The target is immunity protein 35 of a Pseudonocardia polymorphic toxin system, or possibly one domain of it: MSRTEVRRDDGELIGFVEPAPDGGGWRALAVFGAELATAPDRDSAIAEVRAAGLGVLAERWWYRDGEEWLPAAILEAAPGRVVAVVGDAAQFVGVIGNPDVAIPLTLTGPDAAALRRRAV

The starting binder is a nanobody: QVQLVESGGGSVQPGGSLRLSCVVSGYPLFIIPGGWFRQVPGKGLEWVSGIWWNIDLTYYADSVKGRFTISQDNAKNTVYLQMNSLKPEDTAMYYCAARIFSLGSLRAFDYWGKGTQVTVSS

The site on the target comprises a strand from Pro71 to Ala77, helical residues between Leu54 and Ala58, nearby Glu59 and Arg60, and a largely nonpolar stretch from Gly87 to Ile96. Numbering runs sequentially along each chain, without an antibody scheme. All structures and binding effects here are computed predictions, not laboratory measurements. Each mutant is built on the incumbent, the best design so far, and compared with it.

We begin with P33A in CDR1, where the proline only grazes target Ile96. This mutant looks like a better binder than the start in the prediction and becomes the incumbent. Ala33 settles against Ile96, as does binder Arg99, although binder Arg107 loses its salt bridge to target Glu76. Removing the rigid ring may let the loop fit more closely.

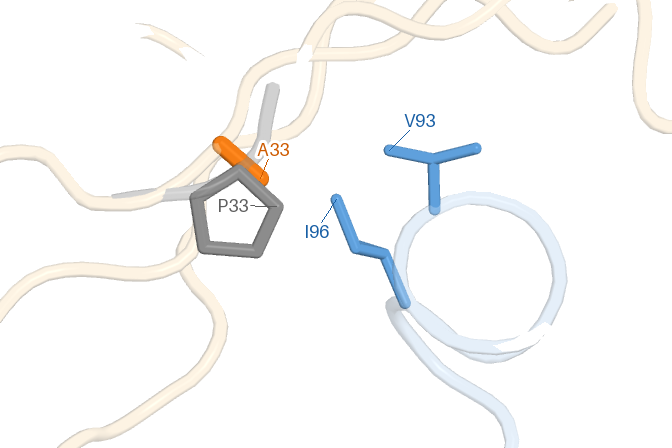
P33A beside target Val93 and Ile96, with the old side chain gray, the new one orange and target residues blue. Dashes in these pictures mark polar contacts in a single prediction; the text follows the consensus of the predictions, so the two can differ.

Next come F30Y and I32V in CDR1, with R99K in CDR3. Phe30 rests on target Gly55 and Ile32 on Ala58, while Arg99 lies along Val95 and Ile96, hydrogen-bonding to the Val95 backbone. The predicted hold on the target is far looser. No reliable pose emerges, so the contacts cannot explain why, but keeping a positive charge at 99 is evidently not enough.

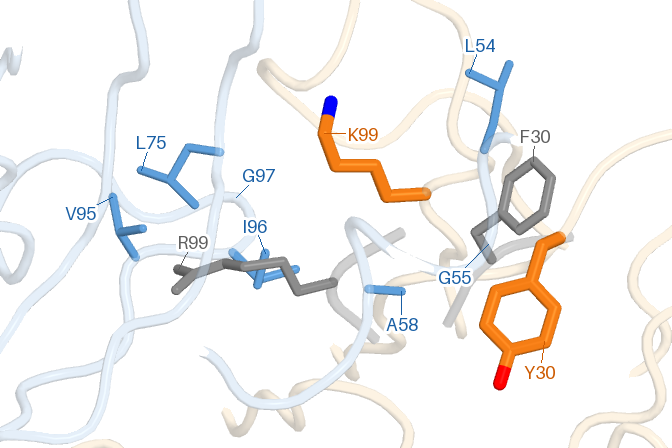
F30Y and R99K near target Gly55, Val95 and Ile96.

F30Y and I32V return with R99E, altering the same contacts with target Gly55, Ala58, Val95 and Ile96. Predicted binding suffers badly, again without a trustworthy pose. Since either charge fares poorly, the cause could be the loss of arginine, the shared CDR1 mutations, or both.

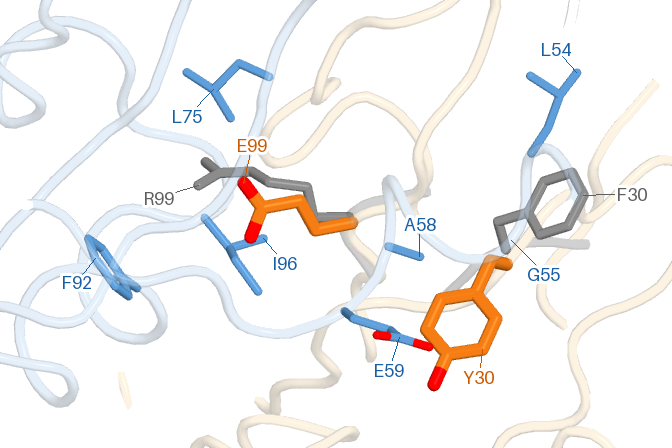
R99E and F30Y laid onto the earlier pose, near target Gly55, Leu75 and Ile96.

P28A alters a CDR1 proline with no lasting target contact, and F30Y adds a hydroxyl to the ring on target Gly55. Should the binder carry both, its affinity is expected to fall. Ala28 stays clear and Tyr30 still meets Gly55, but binder Asn54 loses its hydrogen bond to the target Ala58 backbone. Either the hydroxyl or a floppier loop might be responsible.

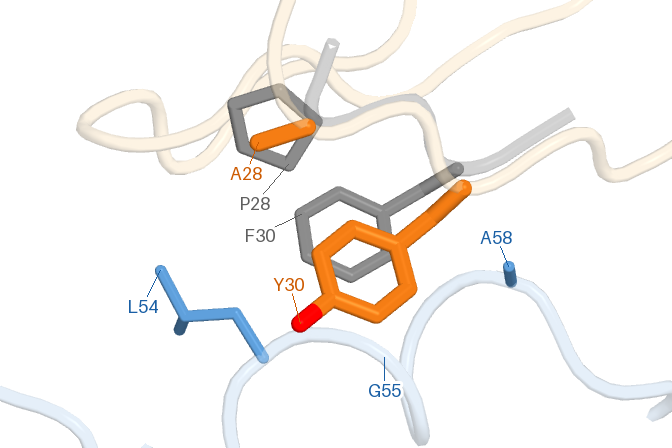
F30Y and P28A near target Leu54, Gly55 and Ala58.

F30K and R99W replace the ring on target Gly55 and the arginine along Val95 and Ile96. The pair seems to hurt modelled binding, and the docking is uncertain. Lysine may suit the nonpolar helix face poorly, and tryptophan cannot copy arginine's hydrogen-bonding geometry, but neither is tested alone.

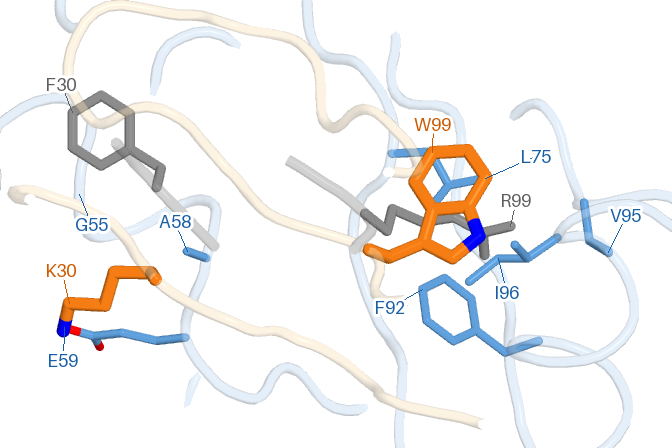
R99W and F30K near target Gly55, Phe92 and Ile96.

I32V, I55E and G104W touch all three CDRs. Ile32 contacts target Ala58, Ile55 leans on Arg60, and Gly104 skims Glu12. The model sees a better binder than the incumbent, so all three carry forward. Val32 keeps Ala58, Trp104 finds no stable partner, and Glu55 adds a salt bridge to Arg60. That charge pairing is the likeliest benefit, though it is not isolated.

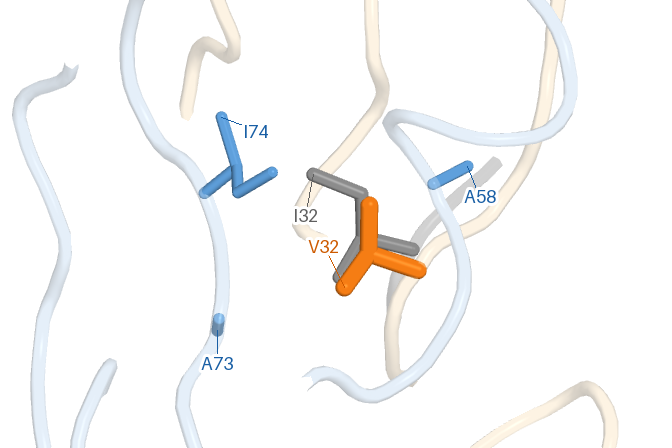
I32V near target Ala58, Ala73 and Ile74.

W52Y shrinks a CDR2 ring that touches target Arg60, Ala73 and Ala89. The computed grip is looser. Tyr52 keeps Arg60 and reaches Phe92 but gives up both alanines, and binder Glu55 no longer nestles against Arg60. The broader indole probably covers this patch better.

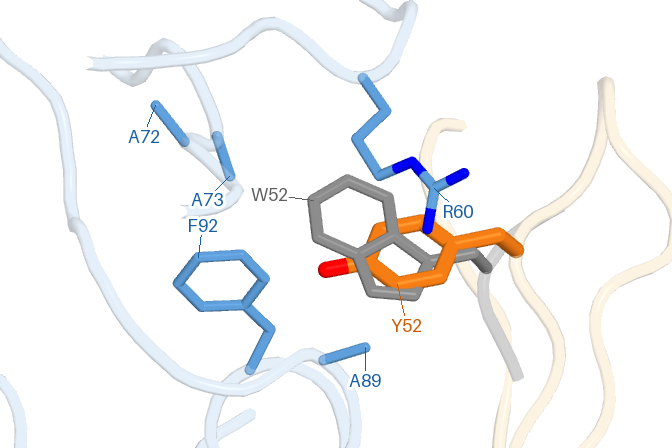
W52Y among target Arg60, Ala73, Ala89 and Phe92.

W52K removes the same indole, while R99Y replaces an arginine now resting on target Leu75. Binding suffers heavily in the prediction. The binder shifts, Lys52 hydrogen-bonds to the target backbone at Ala90 and Val93, and Tyr99 touches Leu75, Val93 and Gly94. The salt bridge from binder Glu55 to target Arg60 disappears, and the new contacts apparently cannot replace those lost.

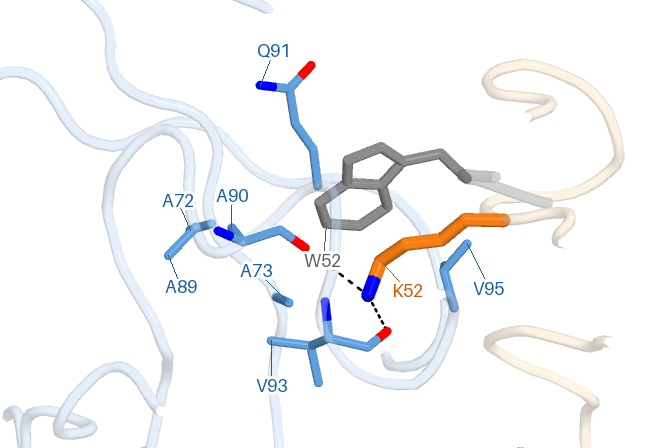
W52K near target Ala73, Ala90 and Val93.

G34A in CDR1 and W104G in CDR3 change residues with no steady target contact, and L103D changes a leucine against target Leu54. With these three, predicted affinity rises, and the mutant becomes the incumbent. Ala34 brushes target Val93 and Ile96, Asp103 brushes Arg8, the restored Gly104 skims Glu12, and binder Phe30 picks up Leu54. These mostly faint contacts do not clearly explain the gain, but Trp104 appears dispensable.

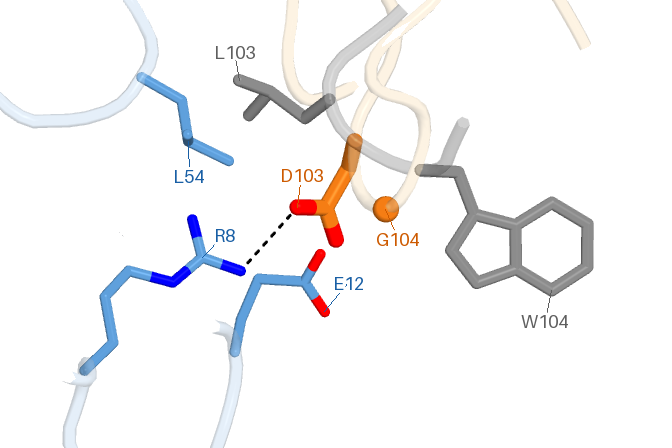
L103D and W104G near target Arg8, Glu12 and Leu54.

F101L alters the CDR3 ring lodged among target Leu57, Ala58, Ile74 and Leu75. The mutation appears to hurt predicted binding. Leu101 retains the helix contacts but loses Ile74 and Leu75, and binder Arg107 loses its salt bridge to target Glu76. Leucine is probably too small to span helix and strand.

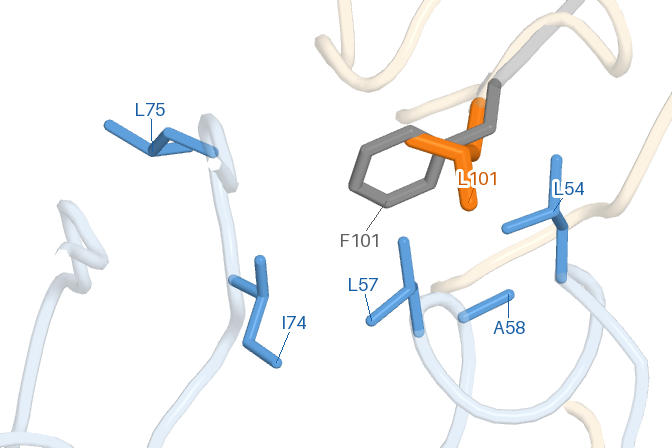
F101L among target Leu57, Ala58, Ile74 and Leu75.

R99G strips away the side chain lying on target Leu75. In the model, this mutant looks like a much worse binder than the incumbent. Gly99 makes no lasting contact, the pose moves, and binder Glu55 loses its salt bridge to target Arg60. Position 99 probably needs a side chain to fill space or steady CDR3.

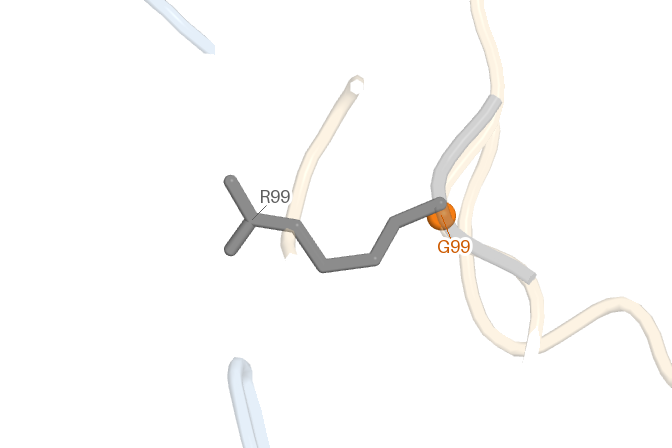
R99G, with the old binder laid onto the new pose and no target residue close enough to draw.

Y59M replaces a CDR2 tyrosine on target Ala89 and Ala90, and R99I replaces the arginine on Leu75. The predicted hold is tighter, and both mutations are kept. The binder repositions, with Met59 against target Asp88, Ala90 and Gln91, and Ile99 against Phe92, Val93 and Ile96. Framework Trp47 gains a hydrogen bond to the target Ala90 backbone. A compact hydrophobe plausibly suits that greasy patch, though the mutations share the credit.

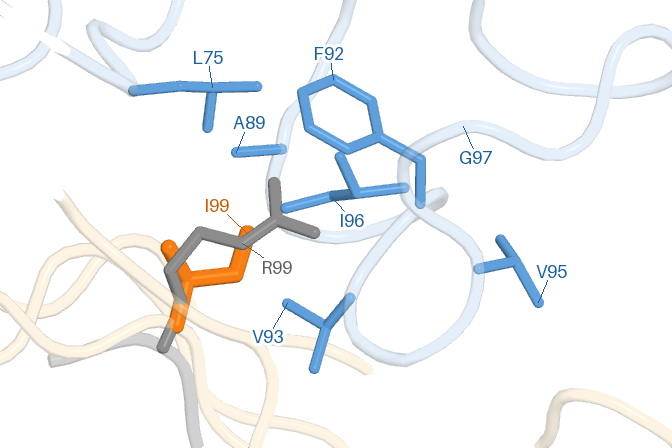
R99I near target Phe92, Val93 and Ile96.

A33P and M59Y restore two starting residues, replacing the alanine on target Ala89 and the methionine on Asp88, Ala90 and Gln91. Modelled binding suffers severely. The pose shifts, Pro33 only grazes target Ala73, and Tyr59 meets Ala89. Binder Phe30 leaves the helix and Trp47 loses its hydrogen bond, suggesting that the restored pair is incompatible with the incumbent's seating.

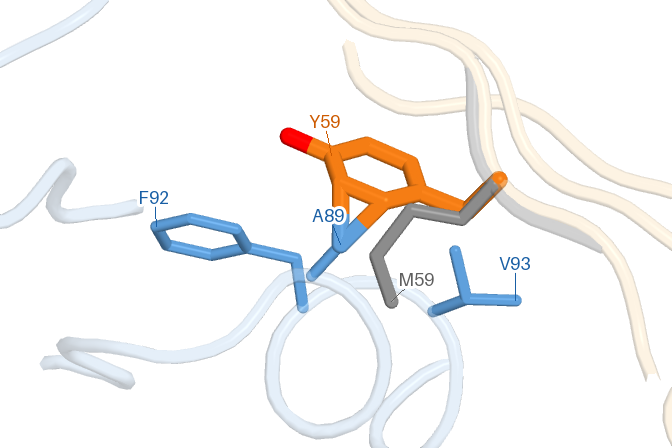
M59Y, with the old binder laid onto the new pose, near target Ala89, Phe92 and Val93.

M59Y now accompanies F30Y and E55I. Besides the methionine's contacts, these affect Phe30 on target Leu54 and Gly55, and the Glu55 salt bridge to Arg60. If the binder carries all three, its affinity is predicted to fall. Tyr30 keeps only Gly55, Ile55 touches Arg60 without pairing charges, and Tyr59 sits on Ala89 and Ala90. Again the pose moves and binder Trp47 loses its hydrogen bond, which hints that Tyr59 contributes to both setbacks.

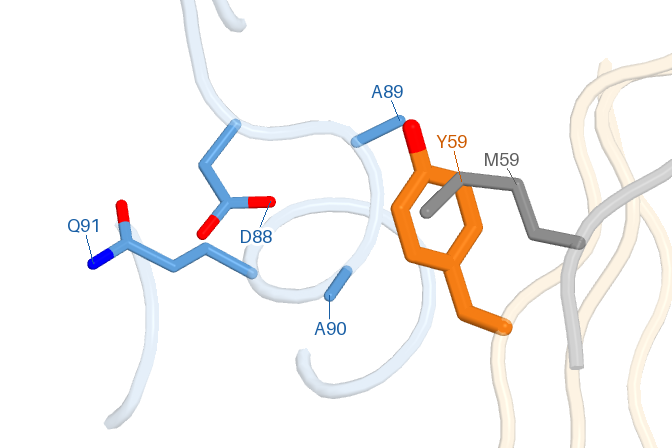
M59Y beside target Asp88, Ala89, Ala90 and Gln91.

V32I, A98P and I99L alter a valine on target Ala58, a CDR3 alanine just reaching Val93, and the isoleucine on Phe92, Val93 and Ile96. The combination seems to hurt predicted binding greatly, leaving no dependable pose. Proline could distort the strand entering CDR3, so this says little about leucine itself.

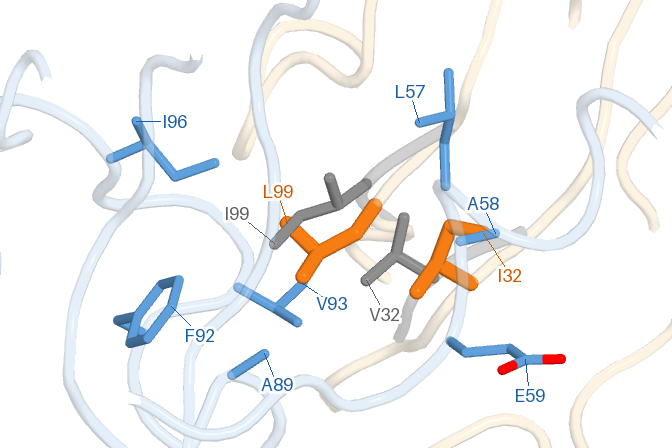
I99L and V32I laid onto the earlier pose, near target Ala58, Phe92 and Ile96.

F30L changes the ring on target Leu54 and Gly55, and M59N the methionine on Asp88, Ala90 and Gln91. The mutant is predicted to bind better than the incumbent and replaces it. Leu30 rests on Gly55 and Ala58, while Asn59 keeps Gln91 and hydrogen-bonds to Asp88. Binder Asn54 also regains its bond to the target Ala58 backbone. A small amide beside a carboxylate and a snugger helix contact may both help.

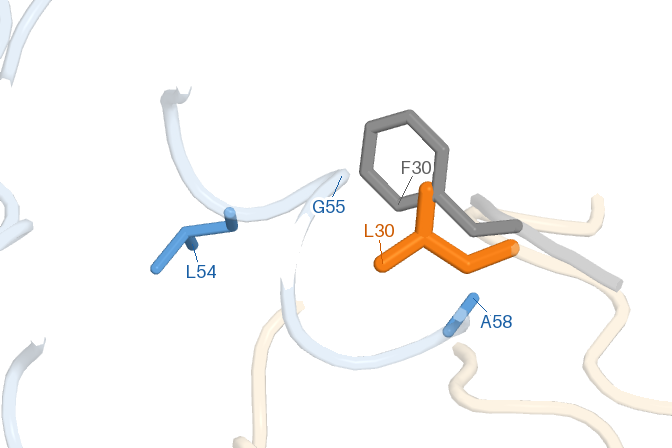
F30L against target Leu54, Gly55 and Ala58.

G50D alters a CDR2 glycine close to target Ala90, N59G removes the amide bonded to Asp88, and R107Y replaces the CDR3 arginine paired with Glu76. The expected hold is far looser, with no credible pose. Losing those polar partners could explain it, as could crowding a charge into position 50.

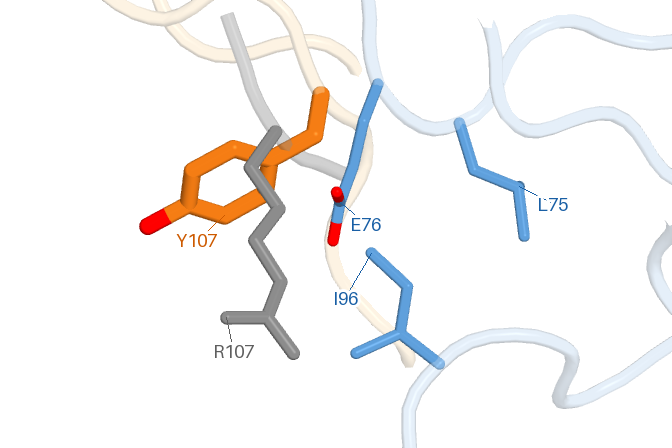
R107Y near target Leu75, Glu76 and Ile96.

N59V replaces the asparagine on target Asp88 and Gln91, and A98P the alanine at the edge of Val93. Computed binding suffers sharply, and the binder cannot be placed with confidence. Valine's side chain cannot hydrogen-bond to Asp88, and Pro98 again accompanies a large loss, so both are suspects.

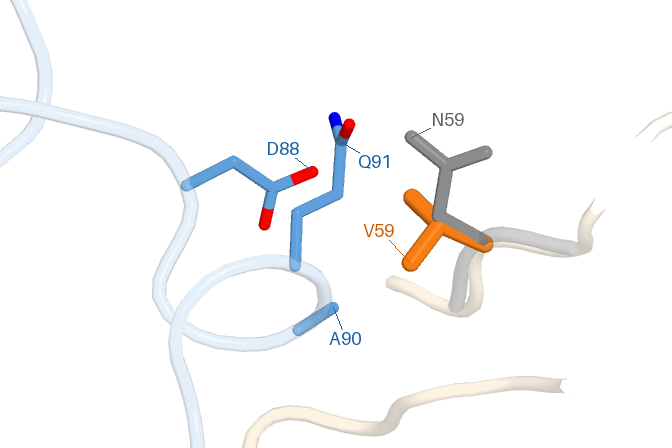
N59V laid onto the earlier pose, near target Asp88, Ala90 and Gln91.

The best design overall is the F30L and M59N mutant, which has a confidently modelled interface and is predicted to bind far better than the start. In total it carries F30L, I32V, P33A, G34A, I55E, Y59N, R99I and L103D: QVQLVESGGGSVQPGGSLRLSCVVSGYPLLIVAAGWFRQVPGKGLEWVSGIWWNEDLTNYADSVKGRFTISQDNAKNTVYLQMNSLKPEDTAMYYCAAIIFSDGSLRAFDYWGKGTQVTVSS

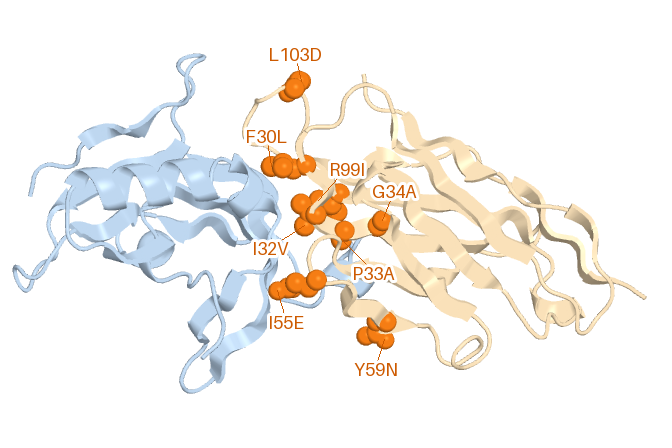
The final complex, with the target pale blue, the binder pale orange and side chains that differ from the start as orange spheres.

The predictions favor a binder with large aromatics at two positions, each supported by a single mutation: Trp52 across target Arg60, Ala73 and Ala89, and Phe101 between the helix and strand. They also favor Ala33 over proline. On less direct evidence from combined mutations, they favor compact hydrophobes elsewhere, with Leu30 and Val32 on the helix and Ile99 on target Phe92, Val93 and Ile96.

Polar contacts complete the modelled interface. Binder Glu55 pairs with target Arg60, Asn59 with Asp88, and Arg107 with Glu76. Binder Leu106 and Ala108 form backbone hydrogen bonds with the target strand, while Asp110 bonds to the backbone from Gly94 to Ile96, although these three residues are never varied. The predictions argue against shrinking either aromatic or emptying position 99. More tentatively, they discourage tyrosine or lysine at 30, a return to tyrosine at 59, and proline at 98.